# Mutating a minibinder against single-stranded DNA-binding protein

The target, single-stranded DNA-binding protein: MLMQSDVVVTAFKASKGEMNGKPYDSTKVYIETDMQSGERSKGIVSTQYTWGLSSNYDLIEKFEPPFKARAIFNVVNNGVDSKTLLVDLVPEKVQPKSAS

The starting 93-residue minibinder: SAYSEELRRRIEEVKAHLKRPDATEKSIFKFIDSLMKTASPAVAAALKRMRENAFVMVGDAFPEEKDREFKDKVFVETLGVILDRKLEELANQ

In silico complex, binder last:
Amino acid sequence: MLMQSDVVVTAFKASKGEMNGKPYDSTKVYIETDMQSGERSKGIVSTQYTWGLSSNYDLIEKFEPPFKARAIFNVVNNGVDSKTLLVDLVPEKVQPKSAS
Amino acid sequence: SAYSEELRRRIEEVKAHLKRPDATEKSIFKFIDSLMKTASPAVAAALKRMRENAFVMVGDAFPEEKDREFKDKVFVETLGVILDRKLEELANQ
Repeated sequence: MLMQSDVVVTAFKASKGEMNGKPYDSTKVYIETDMQSGERSKGIVSTQYTWGLSSNYDLIEKFEPPFKARAIFNVVNNGVDSKTLLVDLVPEKVQPKSAS
Repeated sequence: SAYSEELRRRIEEVKAHLKRPDATEKSIFKFIDSLMKTASPAVAAALKRMRENAFVMVGDAFPEEKDREFKDKVFVETLGVILDRKLEELANQ
């Protein structure tokens, strides 16, 4: 199920390289999420999502966390658990300091 | 530009394949491979990159998943969004 949501991105990082002969190449994005309230839990946390290859870092590099964005999620349920994939991230346009 | 027009055309071909009820991750990989044989190097690289983005997103979300039909569905949906996003980018150039 595709969902769009306005979110706050709290961090992002890119990793590309090789460790012990095993290649890695990804962009991680951290999105502010409400912690499920319960008897012994409260608050707001950030959830890590893999947003494709490390080249996706370049698409958001100029934004400084925390920043607002529109996230496109694919919410998938396999009958046991629900998982959320971050498929796209569109930063909210900010008044440019360097519009020239 | 010649690049943008060729890429748009190839993206629409991939999207048509994704609409097939029998589309799978494997069939999509094969179809994109065939497009890459006749595409310009830049378009071939772009198609490969979008495919790899979808593969990494799905793979990292479901590293232990064994249900092939489920993973195929998620891959088709994920790649579809990536392609639509790219078309939108091209339309704004």

The site lay mostly on the target's strands. Binder helix 3 met target Trp51, Gly52 and Leu53, along with the polar Lys28 and Thr50. Binder helix 4 covered target Leu2, Val76 and Val87 and reached Asp88.

All structures here were predictions, and the binding outcomes were calculated from them rather than measured.

## Round 1: Phe70 to Ile, Glu77 to Asp

In binder helix 4, Phe70 rested on target Val76 and Asn78, while Glu77 grazed target Asn74. After both mutations, the binder was predicted to bind tighter, and this became the best design so far.

The smaller residues kept the same partners. Elsewhere, binder Asn53 gained a hydrogen bond to target Asn56, and binder Phe62 left target Leu85. A subtle repositioning may have helped, but neither mutation was tested alone.

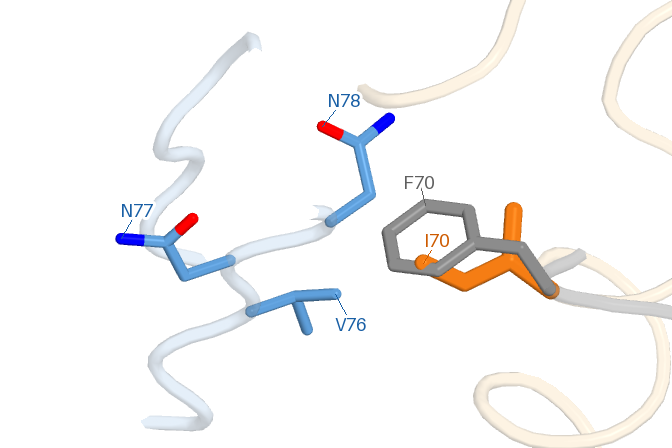
Phe70 to Ile near target Val76 and Asn78, with the old side chain gray, the new one orange and target residues blue. Each close-up shows one of several predicted models, with close polar atoms joined by dashes; the text goes by what most predictions agree on, which may be fewer bonds.

## Round 2: Asn53 to Ser, Val56 to Leu

In binder helix 3, Asn53 hydrogen-bonded to target Asn56 and the Leu53 backbone, and Val56 lay against target Gly52. Set against the best design so far, the variant had far inferior predicted binding.

Leu56 reached further, to target Ser26 and Thr50, but Ser53 lost the hydrogen bonds. Serine was probably too short to make them.

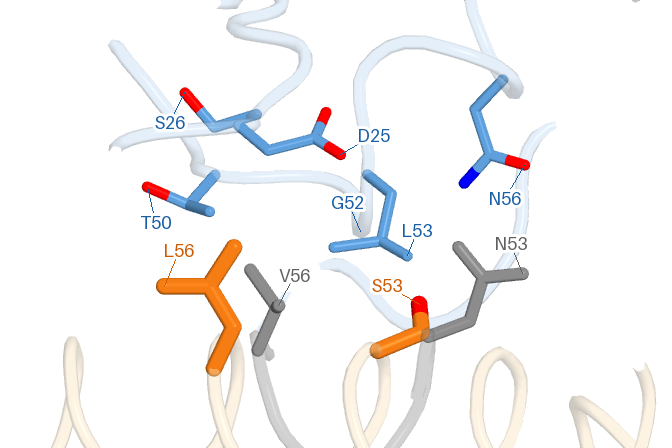
Asn53 to Ser and Val56 to Leu, with target Ser26, Thr50, Gly52, Leu53 and Asn56.

## Round 3: Asn53 to Ile, Asp77 to Gln

Binder Asn53 bonded to target Leu53 and Asn56, whereas Asp77 only brushed target Asn74. Note that this pair was expected to weaken the complex greatly.

The binder could not be placed reliably. Isoleucine's inability to form side-chain hydrogen bonds was a plausible cause.

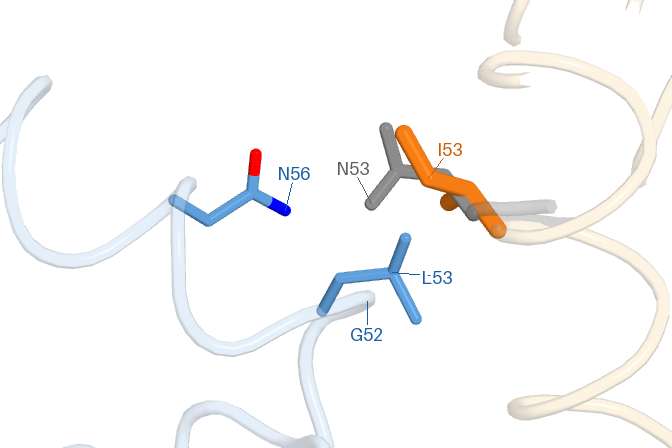
Asn53 to Ile beside target Gly52, Leu53 and Asn56.

## Round 4: Met57 to Leu, Val81 to Trp

Binder Met57, in helix 3, contacted target Trp51, Gly52 and Val87. Val81, in helix 4, contacted target Leu2, Ile72 and Val87. After these mutations, the binder was predicted to bind much more loosely.

Leu57 traded target Trp51 and Gly52 for Leu85 and Leu86, while Trp81 kept valine's partners. Either that shift or tryptophan's bulk could have been responsible.

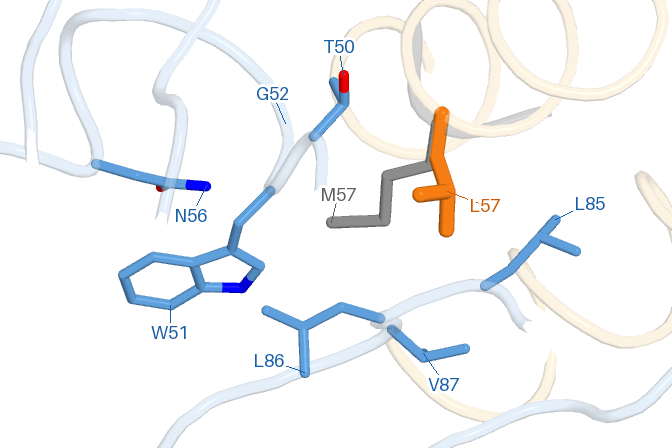
Met57 to Leu among target Trp51, Gly52, Leu85, Leu86 and Val87.

## Round 5: Asn53 to Phe, Ile70 to Val

Binder Asn53 sat against target Gly52 and Leu53, and Ile70 against target Val76 and Asn78. Compared with the best design so far, the variant's modelled binding was far poorer.

No dependable arrangement of the complex emerged. A large nonpolar ring probably suited asparagine's hydrogen-bonding site badly, although Val70 may have contributed.

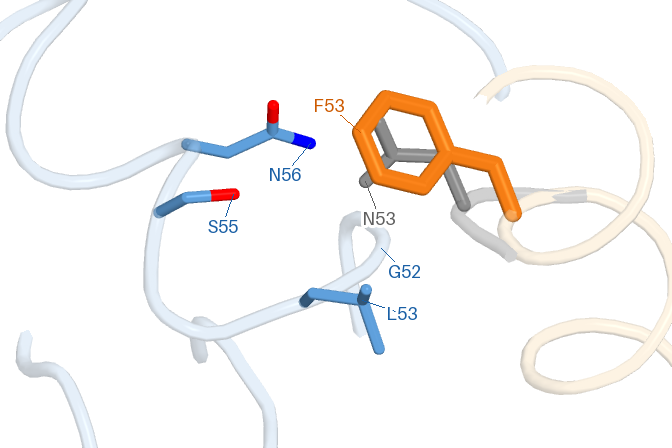
Asn53 to Phe near target Gly52, Leu53, Ser55 and Asn56.

## Round 6: Ile70 to Gln, Thr78 to Ile

Along binder helix 4, Ile70 met target Val76 and Asn78, and Thr78 met target Val87. Together, the mutations were expected to weaken the complex.

Gln70 only skimmed target Val76, Ile78 shifted to target Asn74 and Leu85, and binder Asn53 lost its bond to target Asn56. Reduced nonpolar packing at position 70 may have been part of the cost.

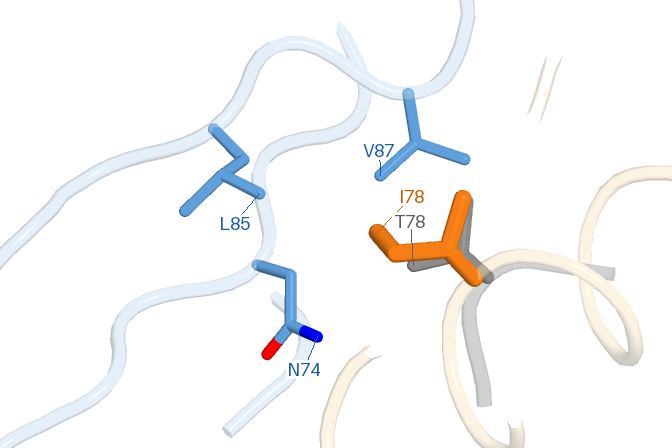
Thr78 to Ile with target Asn74, Leu85 and Val87.

## Round 7: Val58 to Trp

Binder Val58, in helix 3, made only glancing contact with target Leu85. After the mutation, the binder was predicted to bind more loosely.

Trp58 remained peripheral. Binder Phe62 regained target Leu85, but Asn53 came away from target Gly52, and Ala61 lost a backbone hydrogen bond to target Lys83. The large ring may have disturbed its neighbours.

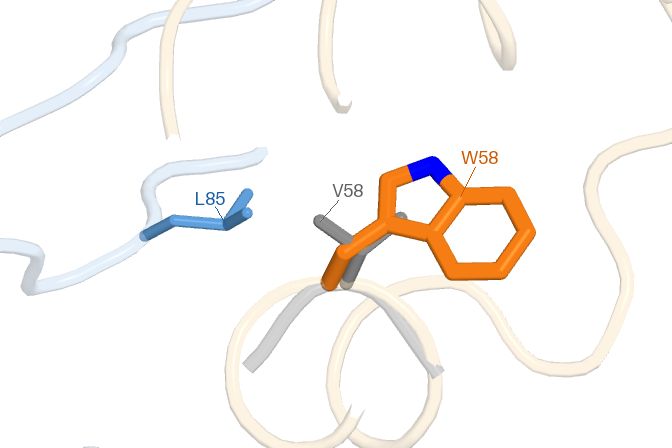
Val58 to Trp beside target Leu85.

## Round 8: Val56 to Met, Arg85 to Lys

Binder Val56 touched target Gly52. Arg85, in helix 4, formed a salt bridge with target Asp88 and leaned on Val90. The variant's predicted binding was indistinguishable from that of the best design so far, and it was not kept.

Met56 still touched target Gly52, and the positive Lys85 preserved the salt bridge. New contacts from binder Phe62 and Asp67 to target Asn78 perhaps offset losses, including those between binder Asp60 and target Thr50.

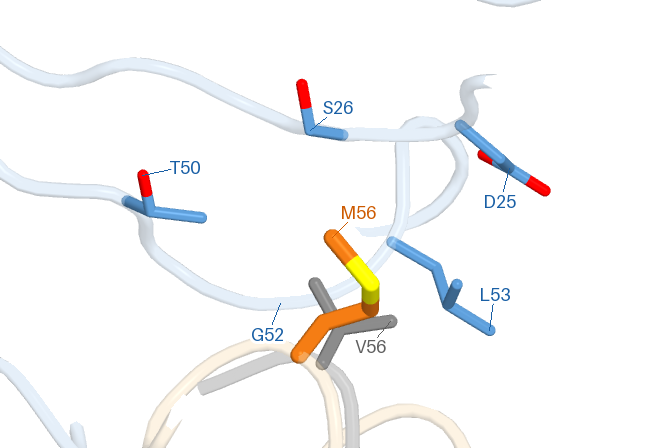
Val56 to Met near target Ser26, Thr50 and Gly52.

## Round 9: Met57 to Ile, Ile82 to Ser

Binder Met57 lay against target Trp51, Gly52 and Val87, and Ile82, in helix 4, just reached that same valine. These mutations were expected to leave the complex about as stable, and neither was carried forward.

Ile57 contacted target Trp51, Leu85 and Val87, while Ser82 had no lasting partner. Unlike leucine earlier, isoleucine retained Trp51, which may explain its tolerance. Binder Asn53 lost its bond to target Asn56, suggesting that this bond was dispensable.

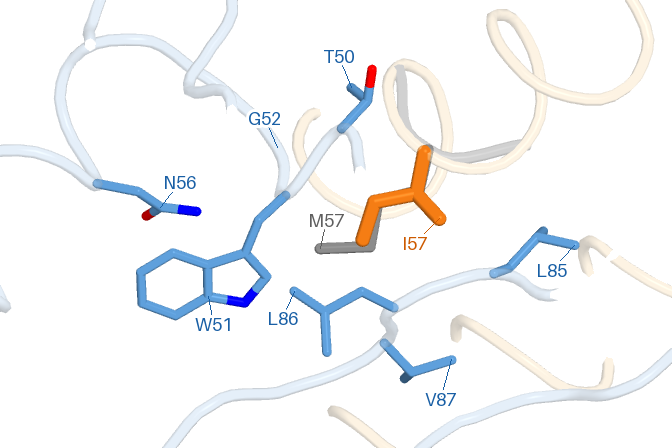
Met57 to Ile among target Trp51, Leu85 and Val87.

## Round 10: Asp60 to Lys

Binder Asp60, in helix 3, made a salt bridge with target Lys28 and a hydrogen bond to Thr50. After the charge reversal, the binder was predicted to bind far more loosely.

Lys60 still touched target Thr50 but made neither polar interaction. Its positive charge probably also repelled target Lys28.

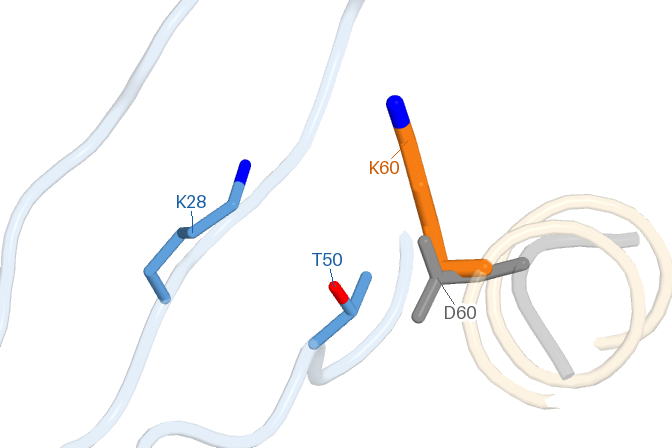
Asp60 to Lys with target Lys28 and Thr50.

## Round 11: Met57 to Phe

Binder Met57 fitted its flexible side chain against target Trp51, Gly52 and Val87. Beside the best design so far, this variant had far inferior computed binding.

The prediction gave no trustworthy placement. Since isoleucine had been tolerated, the rigid ring was probably too bulky here.

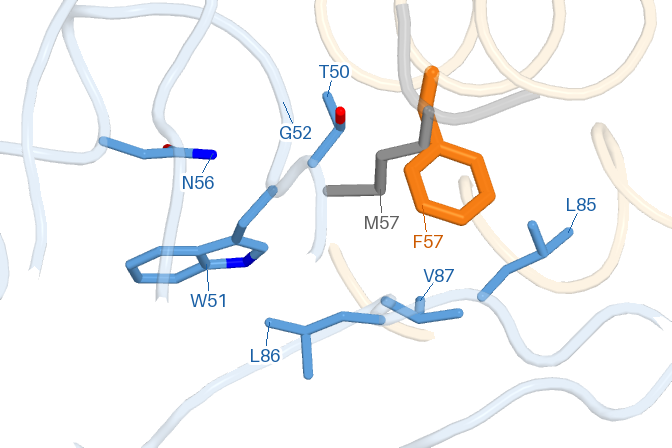
Met57 to Phe near target Trp51, Gly52 and Val87.

## Round 12: Glu52 to Lys, Asn53 to Thr

Both helix 3 residues contacted target Leu53, with Asn53 bonding to its backbone. Note that the two mutations were expected to weaken the complex sharply.

Lys52 kept its contact, but Thr53 made no hydrogen bond to the target. Binder Val56 also left target Gly52, and Ala61 lost its bond to target Lys83. Like serine, threonine seemed to lack asparagine's reach.

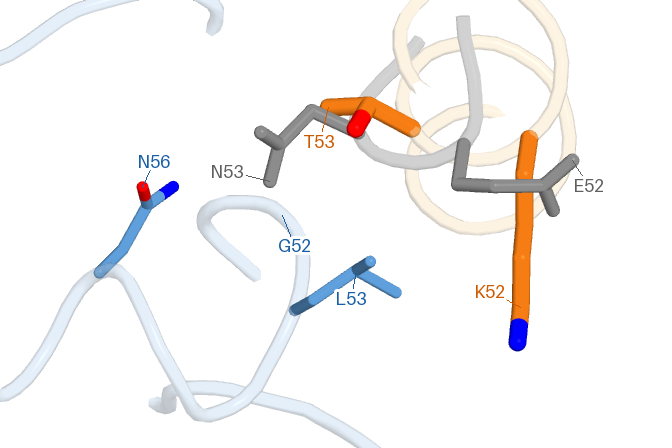
Glu52 to Lys and Asn53 to Thr beside target Gly52, Leu53 and Asn56.

## Round 13: Arg49 to Ile, Thr78 to Tyr

Binder Arg49, in helix 3, brushed target Leu53 and Ser55, while Thr78 rested on target Val87. After these mutations, the binder's modelled hold on the target was much weaker.

Ile49 had no consistent target contact, and Tyr78 met target Leu85 and Val87. These modest contact changes did not explain so large a loss.

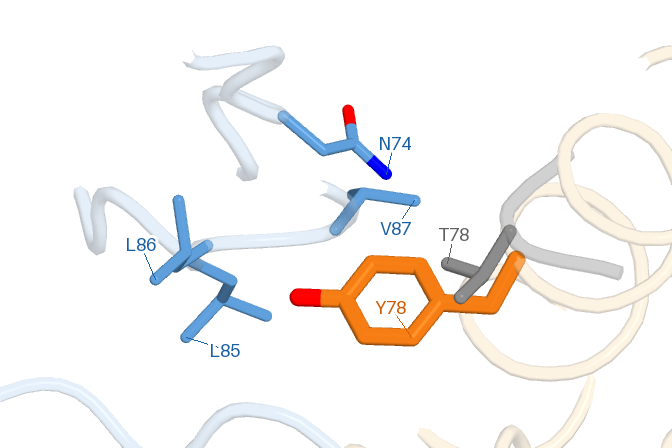
Thr78 to Tyr with target Asn74, Leu85 and Val87.

## Round 14: Phe62 to Tyr, Asp77 to Glu

Phe62, in a binder loop, touched target Val76 and Lys83, and Asp77 grazed target Asn74. The variant's predicted binding was superior to that of the best design so far, which it replaced.

Tyr62 kept only target Lys83. Glu77, the starting residue restored, hydrogen-bonded to target Asn74, and binder Arg85 gained contact with target Ile72. Glutamate's length may have helped, though it had not made that bond in the starting design.

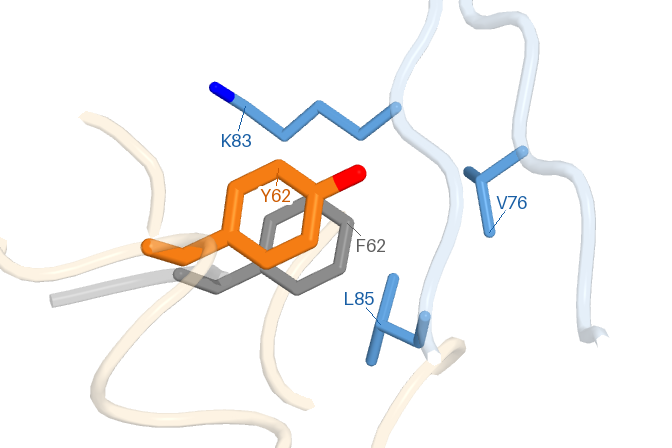
Phe62 to Tyr near target Val76, Lys83 and Leu85.

## Round 15: Val81 to Ile

Binder Val81 now lay against target Leu2 and Val87. The mutation was expected to strengthen the complex, and it was carried forward.

Ile81 kept both partners and added target Asn74. Its extra carbon probably filled spare room without tryptophan's bulk.

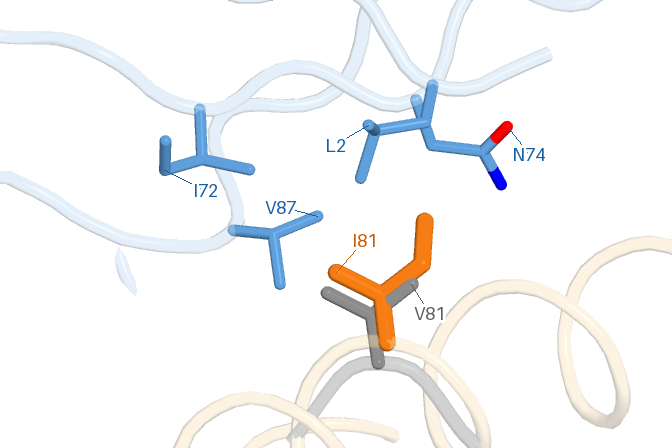
Val81 to Ile among target Leu2, Ile72, Asn74 and Val87.

## Round 16: Ala61 to Glu, Glu77 to Ala

Binder Ala61, in helix 3, touched target Leu85 and bonded through its backbone to target Lys83. Glu77 now only skimmed target Met1, Asn74 and Val76. After both mutations, the binder was predicted to bind about as before, and neither was kept.

Glu61 retained target Leu85 but lost the hydrogen bond, and Ala77 grazed target Asn74. Glutamate at position 77 apparently contributed little by this stage.

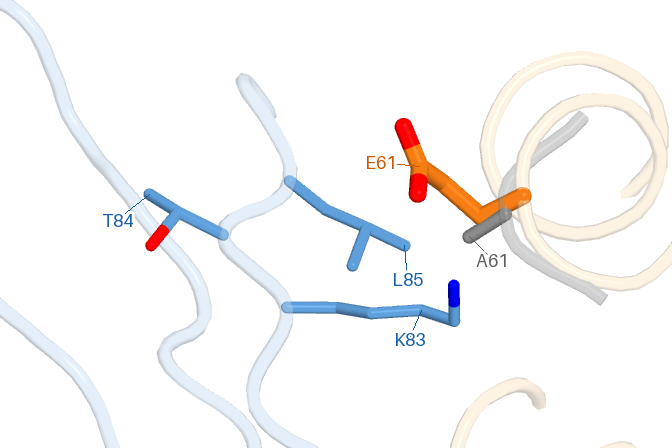
Ala61 to Glu beside target Lys83, Thr84 and Leu85.

## The final design: Phe62 to Tyr, Phe70 to Ile, Val81 to Ile

The best design overall came from round 15: SAYSEELRRRIEEVKAHLKRPDATEKSIFKFIDSLMKTASPAVAAALKRMRENAFVMVGDAYPEEKDREIKDKVFVETLGIILDRKLEELANQ

Its interface was modelled with confidence, and its predicted binding was far better than the starting design's.

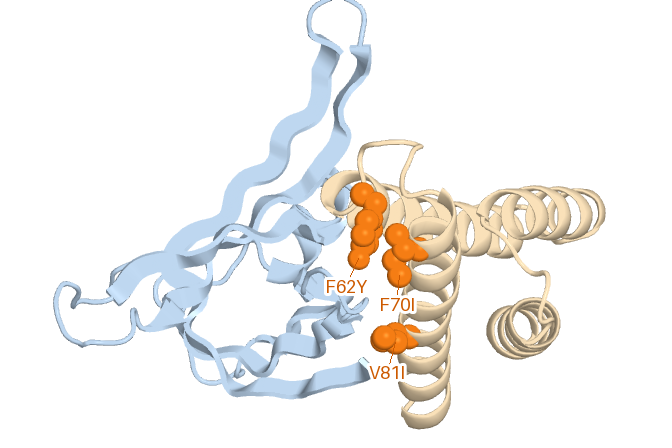
The whole final complex, with the target pale blue, the binder pale orange and side chains that differ from the start as orange spheres.

## What this target wants from a binder

In binder helix 3, the predictions favored Asn53, whose amide reached the backbone of target Leu53. Every replacement fared far worse, although each came with a second mutation. They also favored the negative Asp60 opposite target Lys28 and Thr50, and a nonaromatic, hydrophobic residue at position 57 that touched target Trp51 and Val87, as methionine and isoleucine did.

In binder helix 4, they favored Ile81 against target Leu2, Asn74 and Val87, the only gain traced to a single mutation. Either arginine or lysine at position 85 paired with target Asp88. Binder Ile70 and the loop residue Tyr62 were supported only as parts of paired mutations, while positions 77 and 82 appeared tolerant.

The predictions argued against a positive charge at binder position 60 and large rings at 57 and 58. Rings at 53, 78 and 81 were also disfavored, with less certainty because none was tested alone.